Nanobody design against subtilisin-chymotrypsin inhibitor-2A

The target, subtilisin-chymotrypsin inhibitor-2A from Triticinae: MESGGATAGVGAEKNSWPEVVGLSSEEAKKKIIEHKPDASVHVVPADSFVTMDYNTGRVRVFVDSNDKVTKAPRIG

The starting nanobody, numbered sequentially along its chain: QVQLVESGGGLVQAGGSLRLSCTASGYTDGIYGMAWYRQAPGKERELVAAIFDSGSTKYADSVKGRFTISRDNTKNTVSLQMDSLKPEDTAVYYCNALDLGSRSLPFERFWGQGTQVTVSS

Co-folded model of the target and the binder:
Amino acid sequence: MESGGATAGVGAEKNSWPEVVGLSSEEAKKKIIEHKPDASVHVVPADSFVTMDYNTGRVRVFVDSNDKVTKAPRIG
Amino acid sequence: QVQLVESGGGLVQAGGSLRLSCTASGYTDGIYGMAWYRQAPGKERELVAAIFDSGSTKYADSVKGRFTISRDNTKNTVSLQMDSLKPEDTAVYYCNALDLGSRSLPFERFWGQGTQVTVSS
């Protein structure tokens, strides 16, 4: 099964990173920034409340207590 | 804490070439990537090219095949070779350094003052 569920808009824009689930926050940050160099990458505990706004430059990375990514990061 | 100095900008005729250079100094150990952005009058700053410690590179679609980003052996100097220049490449070009930072902090970004590139028809 292919791991890439990322939907790119016209012009090959990636908006999610399912391939980083289970990786450390550091490895996830590196992979996201290599694809989207202008991203603001925020590491957040998995059970935290976050703002309900939408930000096209932001990618939140939710991690568990072992610093493992728990769900696919996405733009927003 | 990181200072960036750009050079190599100037005036060139369409079809010509320029090579931009940017040198980082200060506390450079945390830098994971370096990039060039550009901003034309009345437009938002846009990514031109980036290079990372992994060796991975990224280019804007509008410059692919014409521009080449490279980094020296110390990784403190990044260059942008700009070939086949067009008037639409006219902009201020900014060097950017991307510090990985600690686990819980966002990347920290450092910017140069910019260097003007003007491509006349």

All structures and outcomes here were computed rather than measured, so every effect on binding should be read as a prediction.

Step 1 made the swap F52→Y in the binder's CDR2, where the phenyl ring lay against target I33, E34 and P37. Predicted affinity fell sharply, and the starting design stayed as the template. The model could not place the variant with confidence. Tyrosine adds only a hydroxyl, so the ring may have occupied a close-fitting spot with no room or partner for a polar tip.

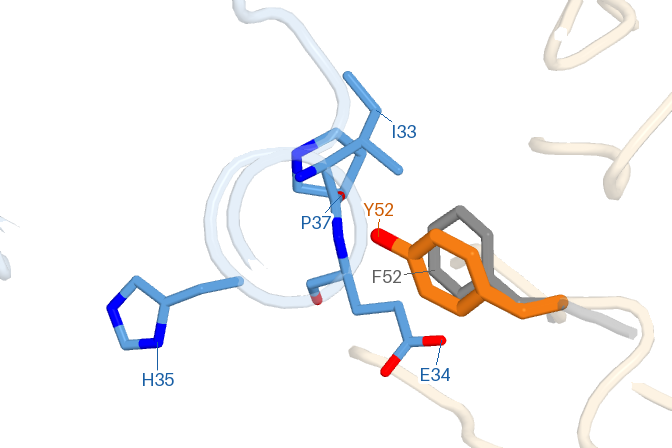
F52→Y overlaid on the earlier pose near target I33, E34, H35 and P37, with the old side chain gray, the new one orange and target residues blue. In every panel, a dashed line is a polar contact in that particular model; the discussion ignores those that don't recur across predictions.

Step 2 combined three CDR3 swaps, L100→R, P106→G and R109→Y. Binder L100 had rested on target E26 and K30, with a backbone hydrogen bond to K29, while P106 only grazed target V41 and H42. Binder R109 had bonded to the backbone of target P37 and A39 and leaned on D38. The variant was far inferior by the score and was dropped. No reliable pose emerged, and the loss could not be assigned to any one swap.

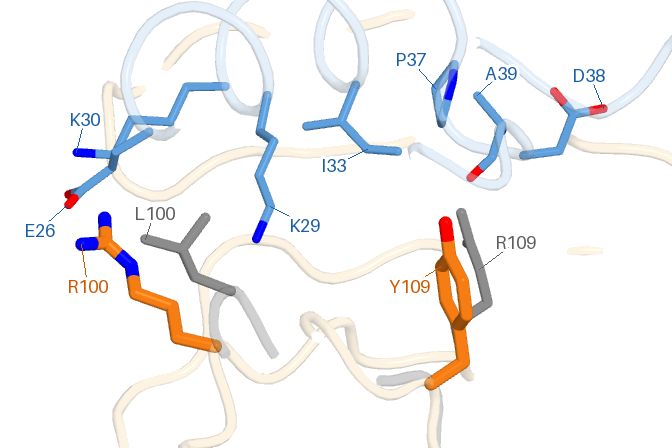
R109→Y and L100→R overlaid on the earlier pose, with target E26, K29, K30 and P37 to A39.

In step 3, S54→L replaced a CDR2 serine that hydrogen-bonded to E34 on the target's helix. By the model, this variant was much less likely to bind, and the template was unchanged. Its position on the target was uncertain. Leucine cannot make the serine's side-chain bond, and it probably put nonpolar bulk beside a charged group.

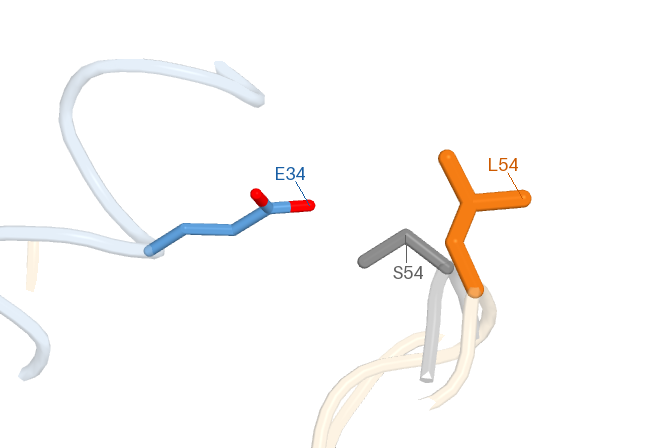
S54→L overlaid on the earlier pose beside target E34.

Step 4 tried P106→Y alone, at the CDR3 proline that skimmed target V41 and H42. Predicted affinity stayed about level, and the swap was not carried forward. The tyrosine only brushed target K29, V41 and H42. Binder S104 gained a backbone bond to target K29, and binder L105 gained packing and a backbone bond with target V43. Meanwhile binder L100 lost its bond to K29, and R103 lost its packing and salt bridge with target D67. These gains and losses may have cancelled.

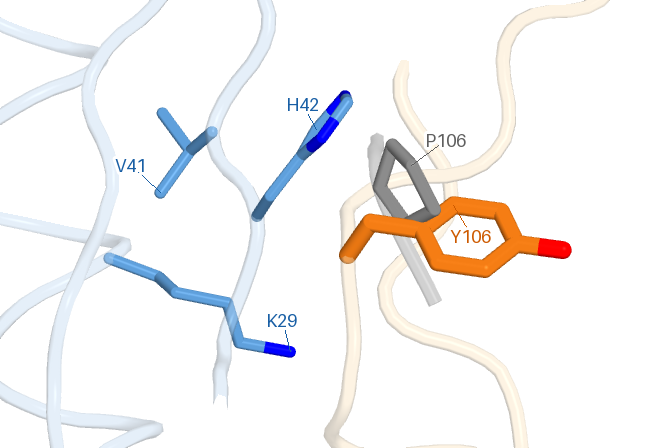
P106→Y with target K29, V41 and H42.

Step 5 put F52→M at the binder position covering target I33, E34 and P37. The swap was computed to be strongly unfavorable and was discarded. No dependable complex was modelled. Methionine is hydrophobic but flexible and lacks a flat face, which suggested that nonpolar character alone was not enough here.

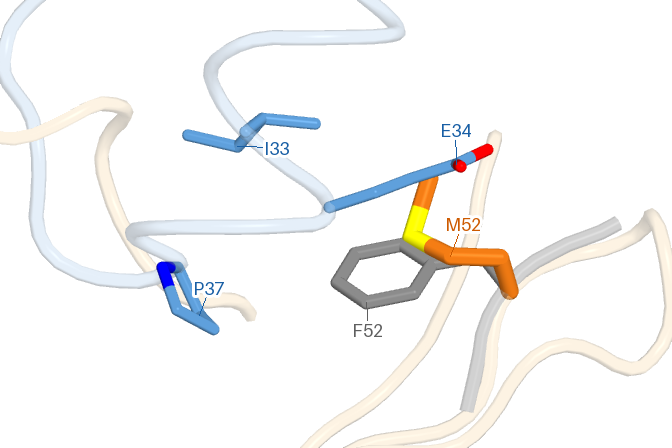
F52→M overlaid on the earlier pose, with target I33, E34 and P37.

Step 6 brought together S54→T, F107→L and R109→S. Binder S54 had bonded to target E34, F107 in CDR3 had lain against target K29, I33 and V41, and R109 had held the target loop from P37 to A39. The set was expected to reduce affinity greatly, so the template stood. The model settled on no trustworthy pose. With three contact points altered at once, the cost of each was unknown.

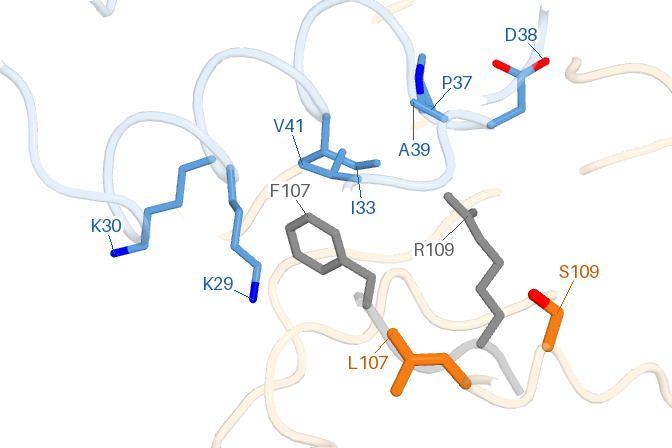
F107→L and R109→S overlaid on the earlier pose, with target K29, K30, I33, P37 to A39 and V41.

The swap in step 7 was F52→I, again at the ring resting on target I33, E34 and P37. This design was much inferior by the score and was set aside. It could not be docked with confidence. A short, branched side chain probably could not span the helix end and the proline as the phenyl ring had.

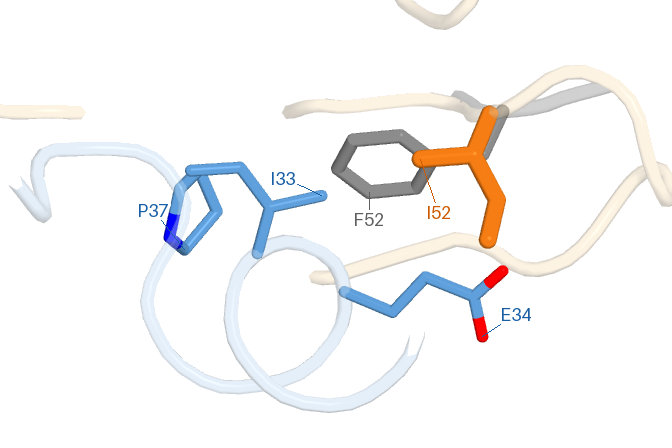
F52→I overlaid on the earlier pose, with target I33, E34 and P37.

Step 8 made L105→G in CDR3, where the leucine's only steady contact was a backbone hydrogen bond to target K29. Predicted affinity rose, and this variant became the template. Glycine kept that bond, while binder R103 lost its packing against target D67. The contacts did not explain the gain. Possibly the leucine side chain contributed little, and glycine let the loop bend more comfortably.

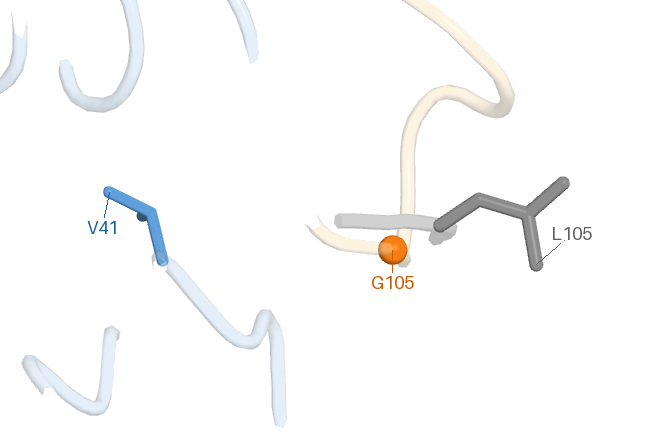
L105→G with target V41.

Step 9 tested R109→T by itself, replacing the arginine that bonded to the backbone of target P37 and A39 and lay against D38. The model judged it less likely to bind, and the L105→G template was retained. Threonine made no lasting contact with the target, although binder R103 picked up a backbone bond to target S25. The short side chain presumably could not reach the loop carbonyls available to arginine.

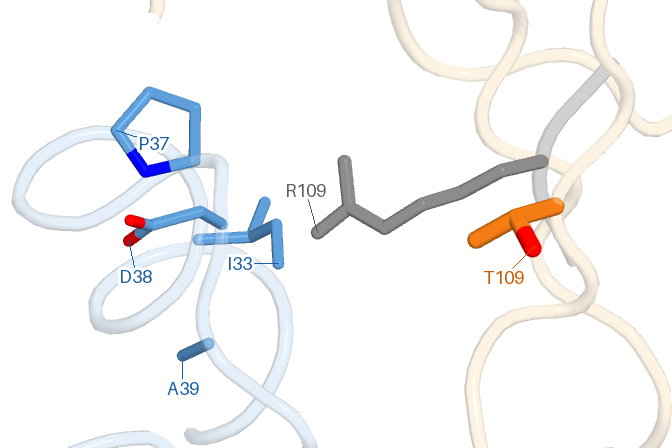
R109→T with target I33, P37, D38 and A39.

Step 10 joined F52→L, S104→G and F107→G. In the template, binder F52 covered target I33, E34 and P37, S104 in CDR3 made a backbone-to-backbone bond with target V43, and F107 pressed on target K29 and I33. Together the swaps were computed to be highly unfavorable, and none was kept. The binding mode was unresolved. Removing two rings from around I33 was a plausible cause, though no swap was isolated.

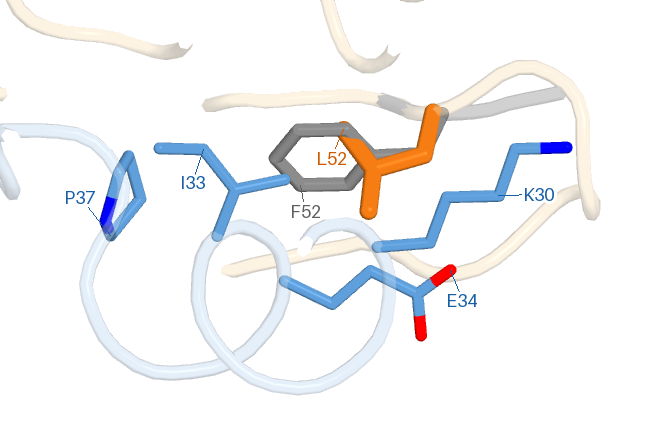
F52→L overlaid on the earlier pose, with target K30, I33, E34 and P37.

Step 11 joined S56→R, S104→G and F107→L. Binder S56 in CDR2 had touched target E34, S104 had paired with the backbone of target V43, and F107 had rested on target K29 and I33. The combination was superior by the score, and all three swaps entered the template. R56 still lay against E34 and added a hydrogen bond to target H35, while G104 made a backbone bond to target S25. L107 nestled against I33 and V41 and paired its backbone with that of V41, and binder L100 gained packing on target E26. A positive charge near E34 and a closer approach to the target's strand could both have helped, but the credit belonged to the set.

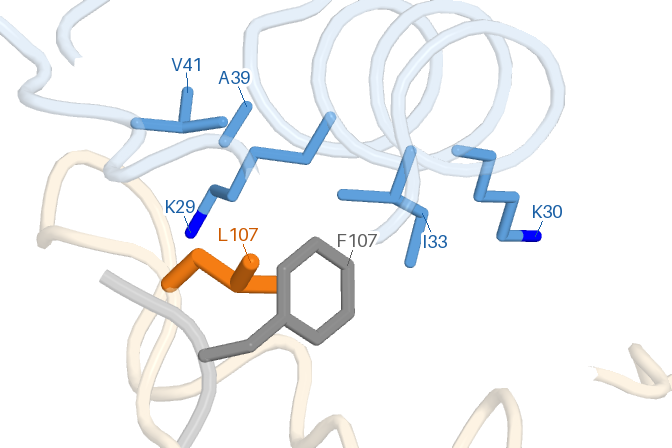
F107→L with target K29, K30, I33, A39 and V41.

Step 12 made G101→P, G105→P and R109→T, all in CDR3. Binder G101 had only slight contact with target K29, G105 bonded to K29 through its backbone, and R109 held the target's P37 to A39 loop. Predicted affinity fell steeply, leaving the step 11 template in place. No credible pose was found. Prolines restrict backbone angles and may have distorted CDR3, but R109→T had already been unfavorable alone, so their share was unclear.

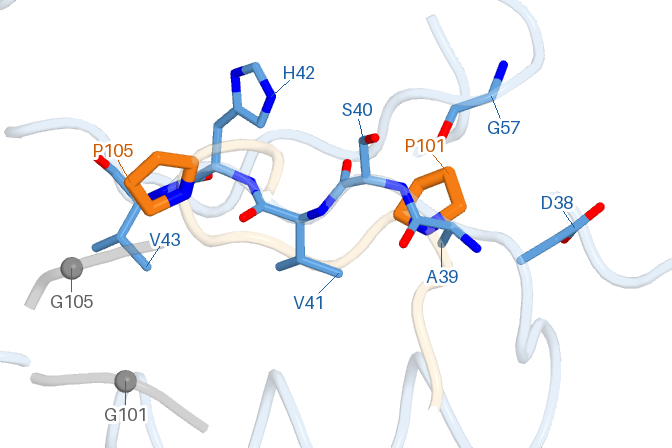
G101→P and G105→P overlaid on the earlier pose, with target D38 to V43 and G57.

Step 13 turned to CDR1 with Y32→L. The tyrosine had lain along target K30, I33 and E34 and hydrogen-bonded to E34. The swap was expected to reduce affinity by a large margin and was not adopted. Leucine still touched K30 and I33 but lost both contacts with E34, and binder L100 moved its packing from target K30 to K29. The position seemed to need tyrosine's reach and hydroxyl as well as its nonpolar surface.

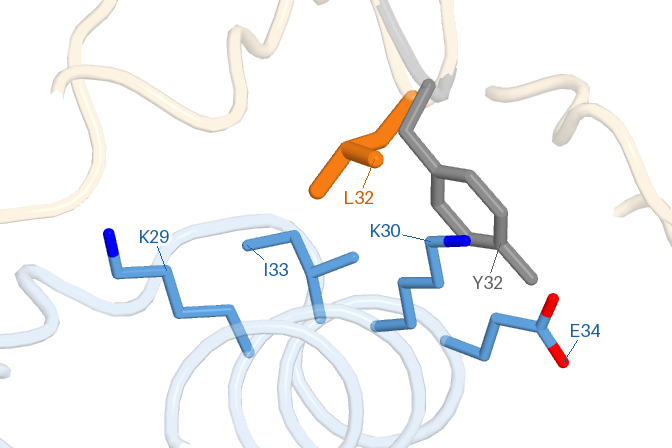
Y32→L with target K29, K30, I33 and E34.

In step 14, L98→Y replaced a CDR3 leucine that touched only target I33. By the model, the variant was more likely to bind, and it took over as the template. Tyrosine covered both I33 and P37 and hydrogen-bonded to the P37 backbone. Binder Y37, in the framework, gained a bond to target D38, and L107 gained packing on target K29. In exchange, binder A50 left target P37, K58 lost its bond to the target H35 backbone, and R109 stopped leaning on D38. The longer ring probably helped by bridging two nonpolar residues while giving its hydroxyl a partner.

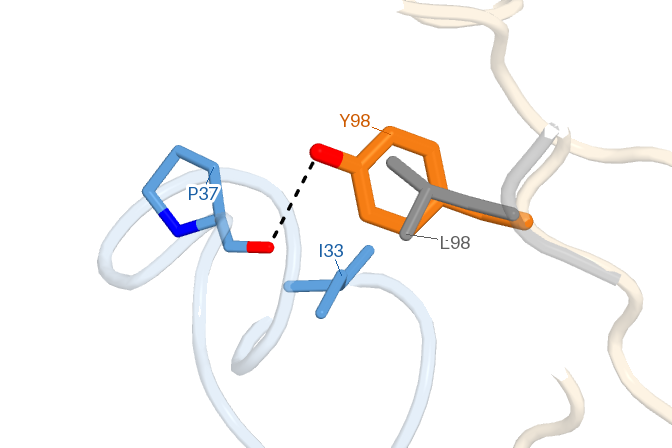
L98→Y with target I33 and P37.

Step 15 combined Y98→R, P106→A and L107→Y. Binder Y98 had spanned target I33 and P37 and bonded to the P37 backbone, and P106 had lightly touched target K29 and V41 to V43. Binder L107 had sat against target K29, I33 and V41, pairing with the V41 backbone. The result was far inferior by the score, and the step 14 template remained. The predicted placement was unreliable. A charge beside I33 or a bulky ring at 107 could have been responsible, but the swaps were not separated.

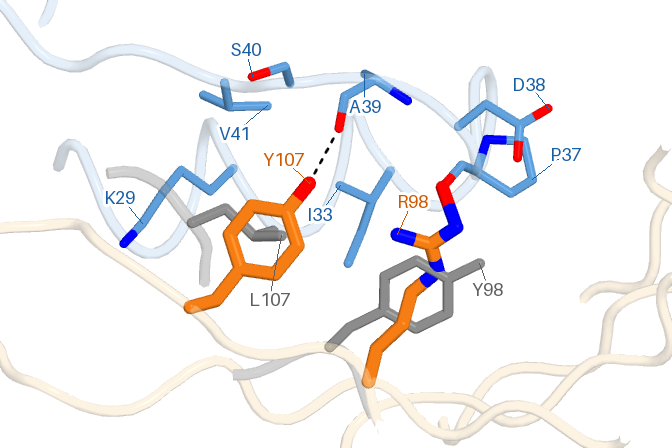
L107→Y and Y98→R with target K29, I33 and P37 to V41.

Step 16 made L107→F alone, restoring the starting residue where leucine contacted target K29, I33 and V41 and bonded to the V41 backbone. This was computed to be strongly unfavorable, so leucine stayed. The ring lay on K29, K30 and I33 and lost both contacts with V41. Binder S102 lost its backbone bond to K29, and binder K58 traded packing on target H35 for a bond to its backbone. In this template, the smaller leucine apparently let CDR3 sit close enough to pair with the strand.

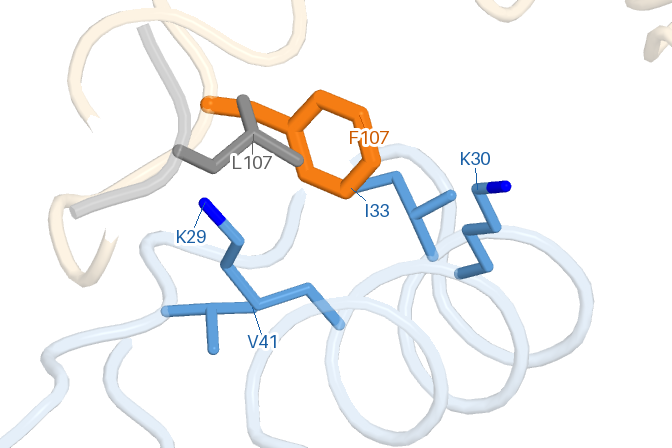
L107→F with target K29, K30, I33 and V41.

Step 17 made S54→G, removing the binder hydroxyl that bonded to target E34. Predicted affinity dropped a long way, and the swap was not kept. Glycine had no stable target contact, and the pose shifted. Binder R56 came off E34, and R109 lost its bond to the target P37 backbone. Since both leucine and glycine had fared poorly here, the serine's hydrogen bond probably helped hold the binder in register.

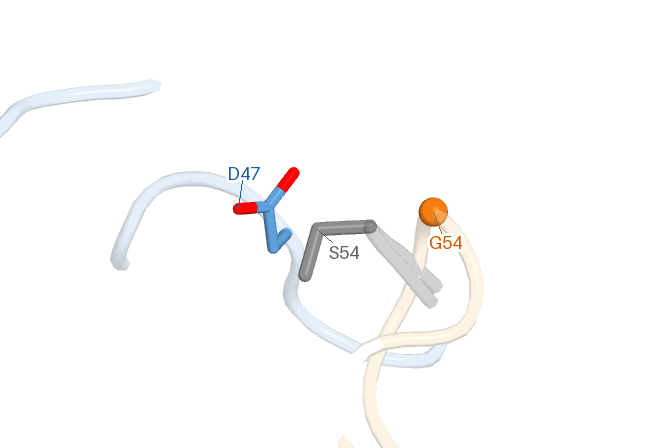
S54→G with the old binder overlaid on the new pose, showing target D47.

The best design overall was the step 14 template, carrying S56→R, L98→Y, S104→G, L105→G and F107→L. It was far superior to the start by the score, and its interface was modelled with confidence.

Its sequence: QVQLVESGGGLVQAGGSLRLSCTASGYTDGIYGMAWYRQAPGKERELVAAIFDSGRTKYADSVKGRFTISRDNTKNTVSLQMDSLKPEDTAVYYCNAYDLGSRGGPLERFWGQGTQVTVSS

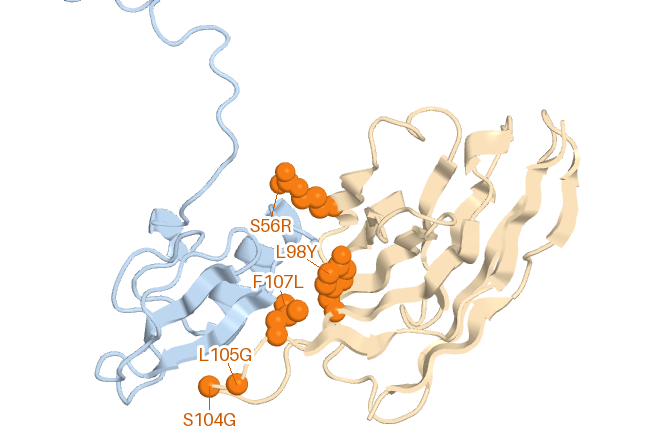
The whole final complex, with the target pale blue, the binder pale orange and the side chains that differ from the start as orange spheres.

The predictions favored a binder that covered target I33 and P37 with closely fitted, largely nonpolar side chains. That meant phenylalanine at binder 52, tyrosine at 98 and, in the improved CDR3, leucine at 107, where the backbone could pair with target V41. Target E34 was best met by the hydroxyls of binder Y32 and S54, with R56 alongside, although R56 was never tested alone. Binder 109 favored an arginine long enough to reach the target backbone at P37. Glycine suited binder 105 and was accepted at 104, while CDR3 backbone groups bonded to target K29, L100 lay on target E26 and K30, and R103 formed a salt bridge with target D67.

The predictions argued against tyrosine, methionine or isoleucine at binder 52, removing the hydroxyl at 32 or 54, shortening 109, and returning a ring to 107 in the improved loop. Extra bulk at 106, which lay at the edge of the interface, brought no predicted benefit.